Designing a nanobody against a prolyl-tRNA synthetase associated domain

A site that mixes greasy side chains, charged groups and exposed backbone poses a chemical problem: a binder must cover the nonpolar parts while finding partners for the polar groups it takes out of water. Our example is a prolyl-tRNA synthetase associated domain-containing protein from the Terrabacteria group. All structures and binding effects here are computed rather than measured, and may be mistaken.

Target sequence: MNKQEIFDFVDKQEIWHEVTEHEAAFTMEEALNMEMPYPDREAKNLFVRDDKKQNYYLITVCGPKRVQLKEFKKAQGTRRLSFASAEDLKEMLDVLPGSVSPLGLLNNEECNVKLFLDEEFVQGSGIIGIHPNENTATIWMKTEDLLTMIRRHGNEAQVVEL

Starting nanobody: EVQLLESGGGEVQPGGSLRLSCAASGFTFSVYFMSWYRQAPGKQREWVSIIDGAGYTRYAESVKGRFTISRDNAKNTLYLQMSSLRAEDTAVYYCARVDRAGQYISRSWFLYWGQGTLVTVKP

A model of the two together, with the target as the first chain:
Amino acid sequence: MNKQEIFDFVDKQEIWHEVTEHEAAFTMEEALNMEMPYPDREAKNLFVRDDKKQNYYLITVCGPKRVQLKEFKKAQGTRRLSFASAEDLKEMLDVLPGSVSPLGLLNNEECNVKLFLDEEFVQGSGIIGIHPNENTATIWMKTEDLLTMIRRHGNEAQVVEL
Amino acid sequence: EVQLLESGGGEVQPGGSLRLSCAASGFTFSVYFMSWYRQAPGKQREWVSIIDGAGYTRYAESVKGRFTISRDNAKNTLYLQMSSLRAEDTAVYYCARVDRAGQYISRSWFLYWGQGTLVTVKP
Repeated sequence: MNKQEIFDFVDKQEIWHEVTEHEAAFTMEEALNMEMPYPDREAKNLFVRDDKKQNYYLITVCGPKRVQLKEFKKAQGTRRLSFASAEDLKEMLDVLPGSVSPLGLLNNEECNVKLFLDEEFVQGSGIIGIHPNENTATIWMKTEDLLTMIRRHGNEAQVVEL
Repeated sequence: EVQLLESGGGEVQPGGSLRLSCAASGFTFSVYFMSWYRQAPGKQREWVSIIDGAGYTRYAESVKGRFTISRDNAKNTLYLQMSSLRAEDTAVYYCARVDRAGQYISRSWFLYWGQGTLVTVKP
């Protein structure tokens, strides 16, 4: 699913959502300097794999946080992790590096990428801001609706402290 | 093996133009962010421009409006069209592949470098 296909899919779910169109942001600093309706709900996404290239994870975290993969390994009991390649990202999620999103999991036909989602997104307003698989827009929706869509597609999703 | 080979450097007069090329091999060129950097004698290497897989671009302020980055994914080639060249543009120009699978670029991400091509703008 591309940007327009994501919009059409989300519209069919009949859930609350808002869309903000914007220029592509290449850095987190650029993204944080944009005027957004829910600025503390913007997500940052990391696509990682283990040292045997057998397990792949998408880590969705509050934008200003830093995720240390060694601490993540300990907390979640994974093998040693590193960032997956741009080839892995395109093959498995059909997105480019600037456009990583949990909605890319809807393109994961094998359903073999596990989502780890920062618990802060289920707290407070329960709103999350994510790209529609392209970095020129942000969709704002309830985090529980996102989790429902991902789990219904077939991927494992776990809410974690990050 | 990943290879990046820059070409098209040379000597030009102030106000002149050059087009740099970077031939890429050993990886899927079309899915990577690609970048140009330059290093003037006695100075640190500095960022010039970047282009993502979709064709979106950014430029350093010092080159904005004078330089154009582009890519030909069918030919696995990155370009830098330079115009209105000045003496301060004299440097070795490097092609770089940006290695990341995250949403945002940072300066801490690994860069794979080419060998460089020399651009000399005569005073």

Numbering runs sequentially along each chain and follows no antibody scheme. Every replacement is in one of the nanobody's binding loops, CDR1 to CDR3, and each round starts from the best design so far.

Round 1 changes Tyr56 to His and Tyr104 to Thr. Tyr56, in CDR2, rests on target Ala24, Phe26 and Thr136, while Tyr104, in CDR3, lies against target Ala25 through Met28, Ala31 and Lys44. The variant's affinity is estimated to be far lower than that of the starting design. No reliable bound structure emerges. Smaller side chains may leave this surface poorly covered, though the two effects cannot be separated.

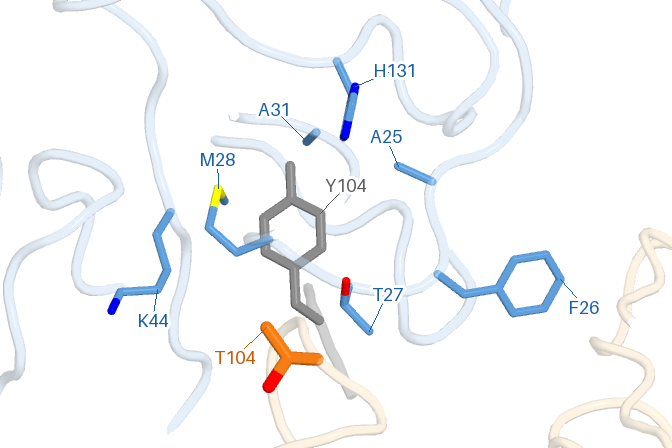
Tyr104 to Thr is shown with the old side chain gray, the new one orange, and target residues including Phe26, Met28 and Lys44 blue. Here and below, any dashes link polar atoms that lie close in one sampled model; only those that persist from model to model count as bonds in the text.

Round 2 changes the same pair, Tyr56 to Gln and Tyr104 to Met. This variant is predicted to bind far worse. Its placement is also uncertain, but flexible chains plausibly make poor substitutes for flat, rigid rings.

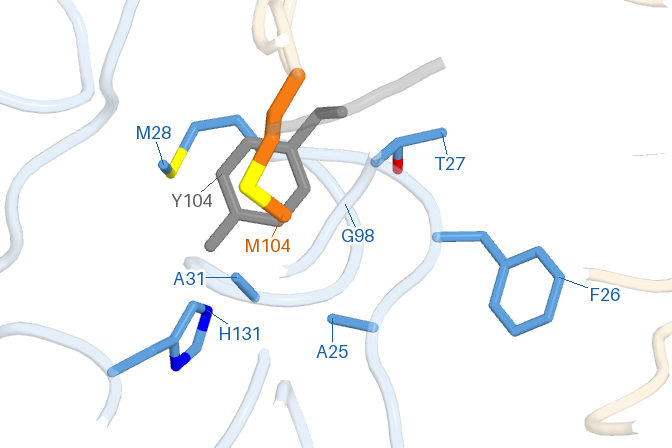
Tyr104 to Met is shown beside target Phe26, Met28 and His131.

Round 3 changes Tyr32 to Arg and Ile105 to Trp. Tyr32, in CDR1, touches target Ala86 and hydrogen-bonds to Glu87; Ile105, in CDR3, meets target Phe26 through both side chain and backbone. The pair is predicted to impair binding severely. Without a trustworthy complex, we can only suspect lost ring packing or crowding by tryptophan.

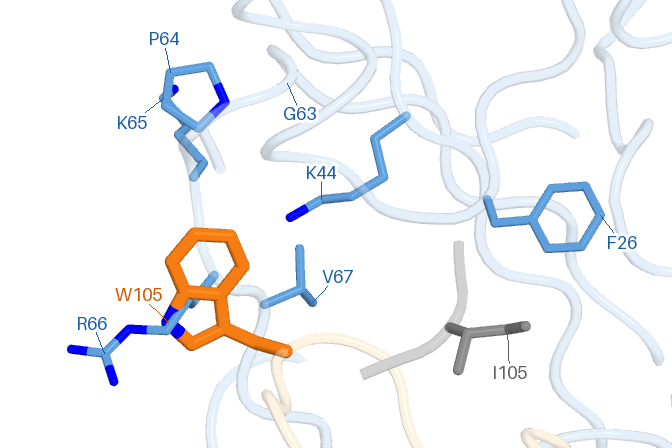
Ile105 to Trp is overlaid on the earlier design's pose, with target Phe26, Lys44 and Gly63 through Val67.

Round 4 changes Phe33 to Met, in CDR1, where the ring touches target Phe26, Pro97 and Gly98. The model expects binding to rise, and Met33 is carried forward. It keeps the Phe26 and Pro97 contacts. Elsewhere, binder Asp52 gains a hydrogen bond to target Asn135 and binder Ala101 reaches target Phe47, while binder Trp109 leaves target Phe83. A pliable hydrophobic chain may let the neighboring loops settle better.

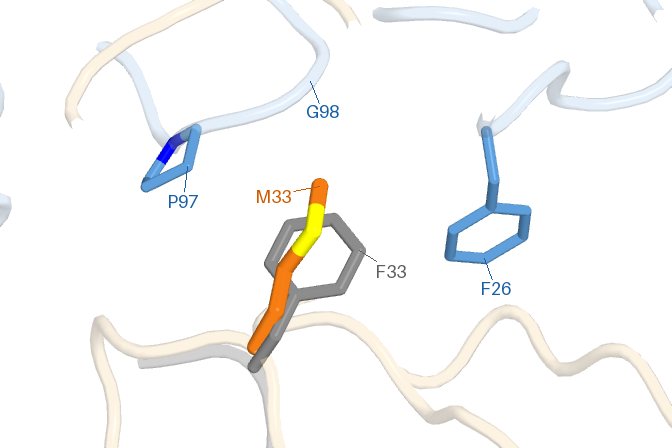
Phe33 to Met is shown with target Phe26, Pro97 and Gly98.

Round 5 changes Gln103 to Tyr, in CDR3, where glutamine hydrogen-bonds to target Asn45 and His131. The prediction is a large regression from the best design so far. No convincing binding geometry is found; a bulky ring probably cannot fit among these polar partners.

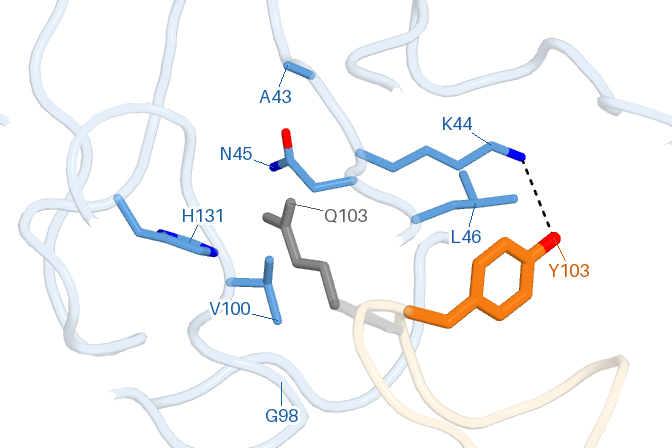
Gln103 to Tyr is shown near target Asn45, Val100 and His131.

Round 6 changes Asp52 to Trp, in CDR2. The aspartate touches target Phe26 and hydrogen-bonds to Asn135. Affinity is estimated to be lower than that of the best design so far. Tryptophan adds contacts with target Leu96, Pro97 and Ser99, but the Asn135 hydrogen bond goes, and binder Ala101 leaves target Phe47. Extra contact apparently does not repay those losses.

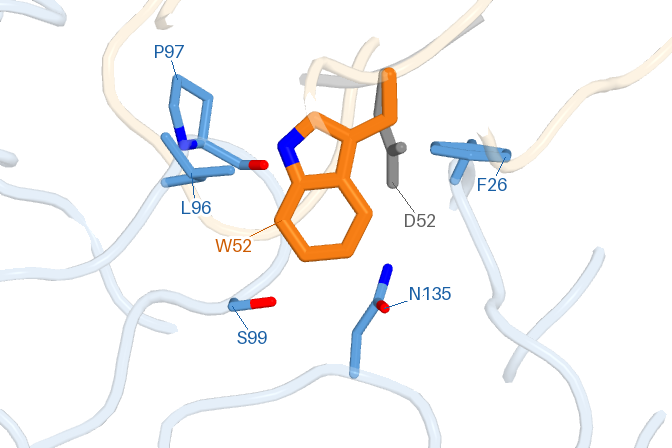
Asp52 to Trp is shown among target Phe26, Pro97 and Asn135.

Round 7 changes Phe27 to Tyr in CDR1 and Gly53 to Phe in CDR2. The old residues only graze target Glu87 and Leu96, respectively. The variant is expected to bind much worse. There is no dependable structure to explain why, although replacing glycine with a large residue can strain a loop.

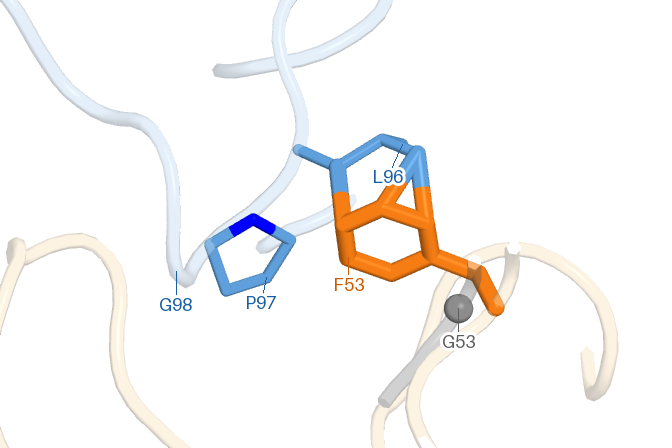
Gly53 to Phe is shown beside target Leu96, Pro97 and Gly98.

Round 8 changes Asp52 to Asn, removing the charge from the partner of target Asn135. This is predicted to impair binding. Asn52 still touches target Phe26 but loses the hydrogen bond, and binder Met33 slips off that same ring. Both replacements of Asp52 give up the Asn135 bond, which suggests that it matters.

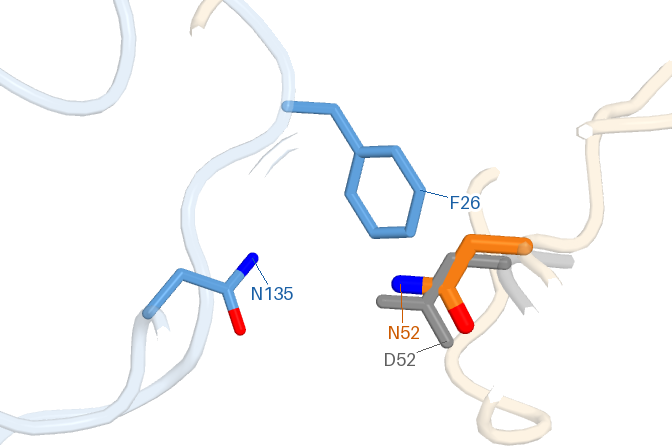
Asp52 to Asn is shown with target Phe26 and Asn135.

Round 9 changes Arg100 to His and Ile105 to Val, in CDR3, where the old side chains lean on target Phe83 and Phe26, respectively. The model expects binding to rise, and both are carried forward. His100 only brushes target Ala84 and Pro97, and Val105 retains just the backbone bond to Phe26. These sparser contacts do not explain the gain.

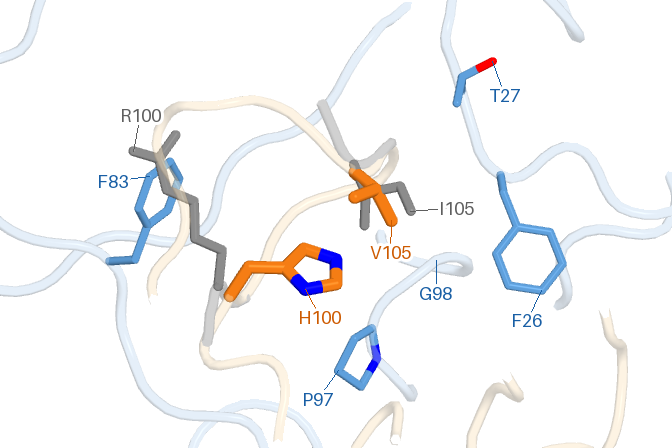
Arg100 to His and Ile105 to Val are shown with target Phe26, Phe83 and Pro97.

Round 10 changes Gln103 to Ser and Val105 back to Ile. Gln103 hydrogen-bonds to target Ala43, Asn45 and His131, and Val105 to the target's Phe26 backbone. The prediction is an improvement on the best design so far, so both are kept. Ser103 holds the backbone of target Asn45 and touches Val100, Ile105 covers target Phe26 and Thr27, and binder Tyr104 now hydrogen-bonds to target His131. The smaller serine may help the loop seat itself, but restored isoleucine packing could also contribute.

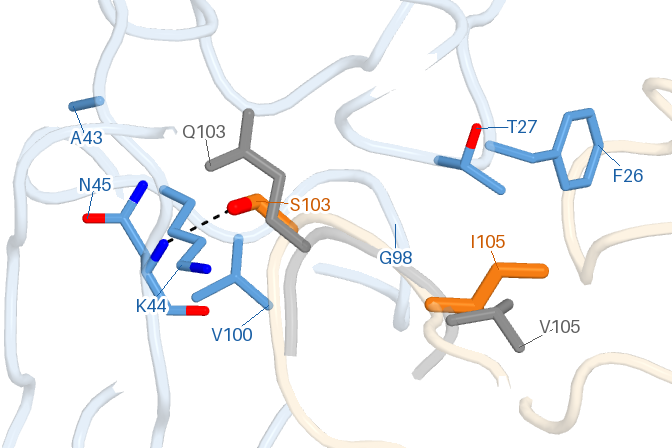
Gln103 to Ser and Val105 to Ile are shown with target Phe26, Thr27, Asn45 and Val100.

Round 11 changes Arg58 to Ala and Ser103 to Arg. Arg58, in CDR2, forms salt bridges with target Glu23 and Glu30, bonds to the Ala24 backbone and touches Phe26; Ser103 holds target Asn45. Estimated affinity is far lower. Ala58 keeps only the Phe26 contact, Arg103 shifts to target Ala43 and His131, and binder Ala101 loses its backbone bond to target Phe47. Lost charge pairing and a displaced CDR3 are both plausible causes.

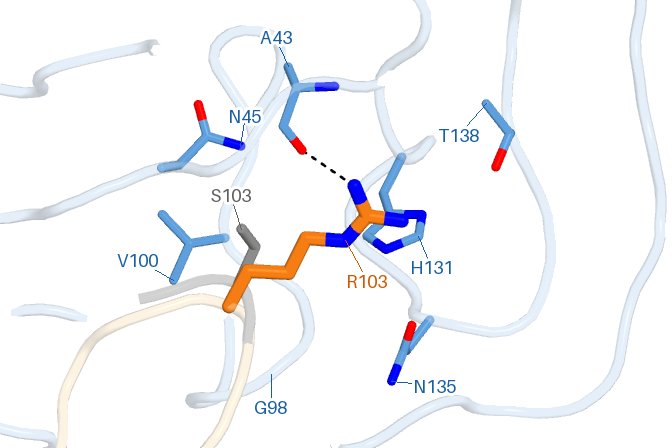
Ser103 to Arg is shown near target Ala43, Asn45 and His131.

Round 12 changes Arg58 to Lys, beside the two target glutamates, and Ile105 to Glu, over target Phe26 and Thr27. The variant is predicted to bind worse. Lys58 keeps its salt bridge to Glu30 but loses Glu23. Glu105 pairs with target Lys44 and abandons Phe26, backbone bond included. A new salt bridge must pay for shedding water, and may not offset what is lost.

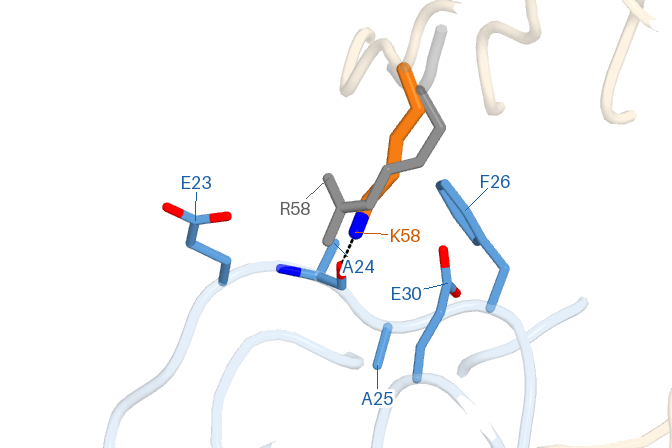
Arg58 to Lys is shown with target Glu23, Phe26 and Glu30.

Round 13 changes Tyr104 to Ser and Ile105 to Leu, neighbors that together cover target Ala25 through Met28. The pair is predicted to weaken binding greatly. Ser104 still hydrogen-bonds to target His131 but loses the ring's packing, while Leu105 moves from target Phe26 to Ala31, Glu42 and Lys44. Every variant lacking Tyr104 fares much worse, which points to the ring, although none changes it alone.

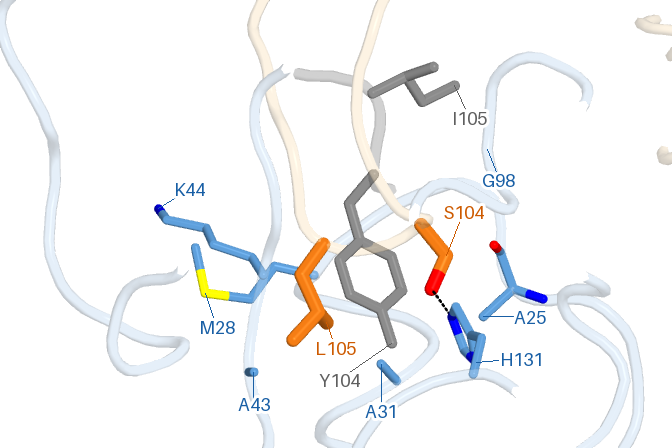
Tyr104 to Ser and Ile105 to Leu are shown with target Met28, Ala31, Lys44 and His131.

Round 14 changes Ala54 to Leu and Ala101 to Ser. Ala54, in CDR2, scarcely reaches target Leu96; Ala101, in CDR3, bonds to the backbone of target Phe47 and nestles against Phe83, Ala84 and Leu89. The model expects binding to hold about level, and neither is kept. Leu54 contacts target Leu96 and Glu134, while Ser101 trades some packing for hydrogen bonds to the Phe47 and Ala84 backbones. Gains and losses may cancel.

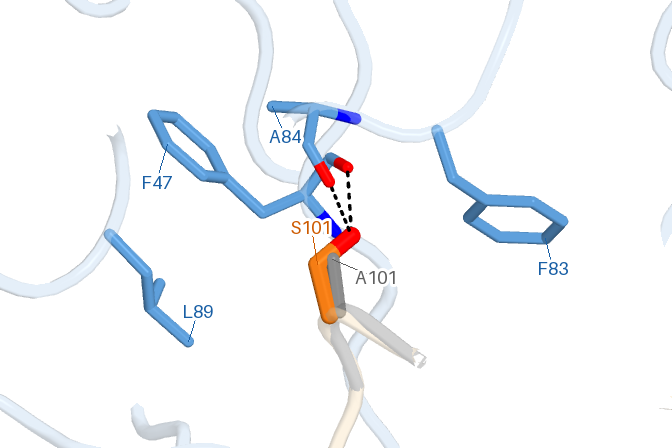
Ala101 to Ser is shown among target Phe47, Phe83, Ala84 and Leu89.

Round 15 changes Val31 to Glu and Arg58 to Val. Val31, in CDR1, sits against target Ala86, Glu87, Lys90 and Leu96, and Arg58 pairs with target Glu23 and Glu30. The prediction is a large step backward. The complex cannot be placed reliably, but an acid near Glu87 and the removal of the salt bridges could each hurt.

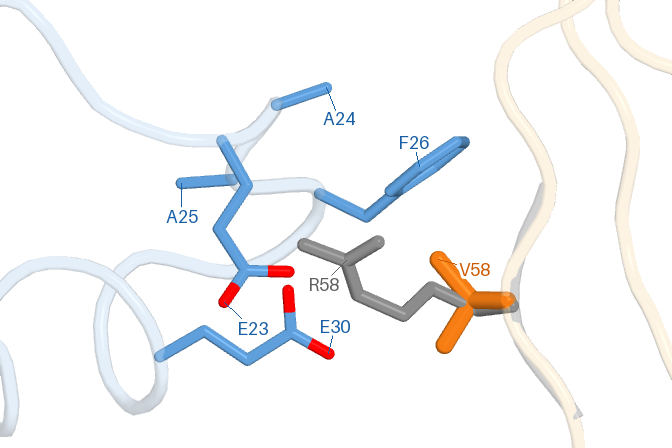
Arg58 to Val is overlaid on the earlier design's pose, with target Glu23, Phe26 and Glu30.

Round 16 changes Arg58 to Lys, at those same salt bridges, and His100 to Ile, where histidine just skims target Pro97. Affinity is estimated to be close to that of the best design so far, which stays unchanged. Lys58 pairs with target Glu23 and keeps the Ala24 and Phe26 contacts, while Ile100 rests on Pro97. Lysine may be an adequate substitute, implicating Glu105 in round 12, or Ile100 may mask its cost.

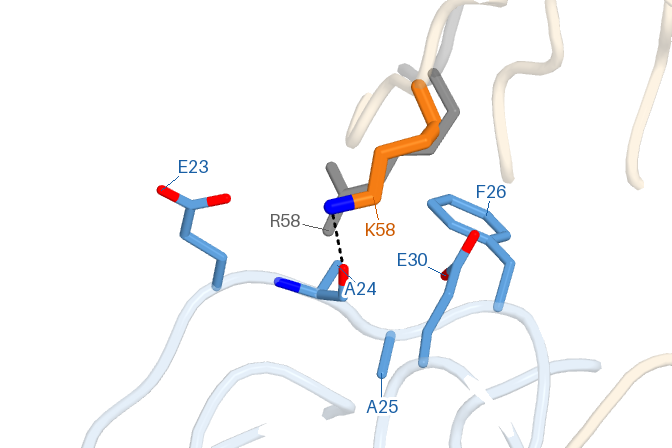
Arg58 to Lys is shown beside target Glu23, Ala24 and Glu30.

The best design overall comes from round 10. It differs from the start by Phe33 to Met, Arg100 to His and Gln103 to Ser, and is predicted to bind far better.

Its sequence: EVQLLESGGGEVQPGGSLRLSCAASGFTFSVYMMSWYRQAPGKQREWVSIIDGAGYTRYAESVKGRFTISRDNAKNTLYLQMSSLRAEDTAVYYCARVDHAGSYISRSWFLYWGQGTLVTVKP

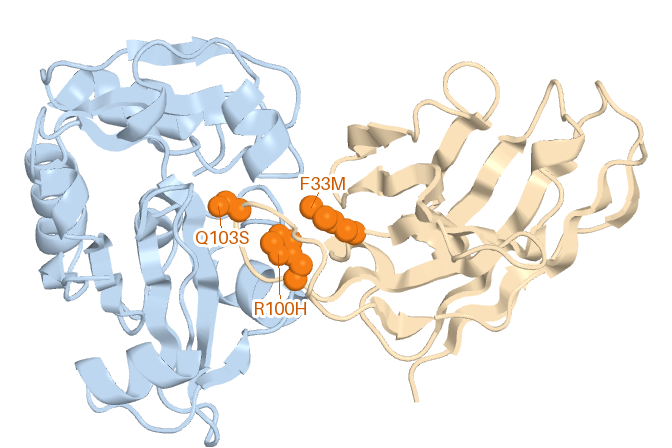
The whole complex is shown with the target pale blue, the binder pale orange and the side chains that differ from the start as orange spheres.

The predictions favor a binder that surrounds target Phe26, here with Met33, Ile50, Asp52, Tyr56, Arg58 and Ile105. They prefer flexible methionine to phenylalanine at binder position 33, aspartate at 52 facing target Asn135, and apparently a positive charge at 58 facing target Glu23 and Glu30. Binder Thr28, Val31 and Tyr32 cover the target helix around Glu87.

In CDR3, the predictions favor small residues at 101 and 103, where the loop hydrogen-bonds to the target's strand backbone, along with tyrosine at 104 and isoleucine or valine at 105 to preserve the backbone bond to target Phe26. They argue against bulk at 52 or 103 and, less certainly because those replacements come in pairs, against removing the interface tyrosines or the charge at 58, or putting a large residue at 53.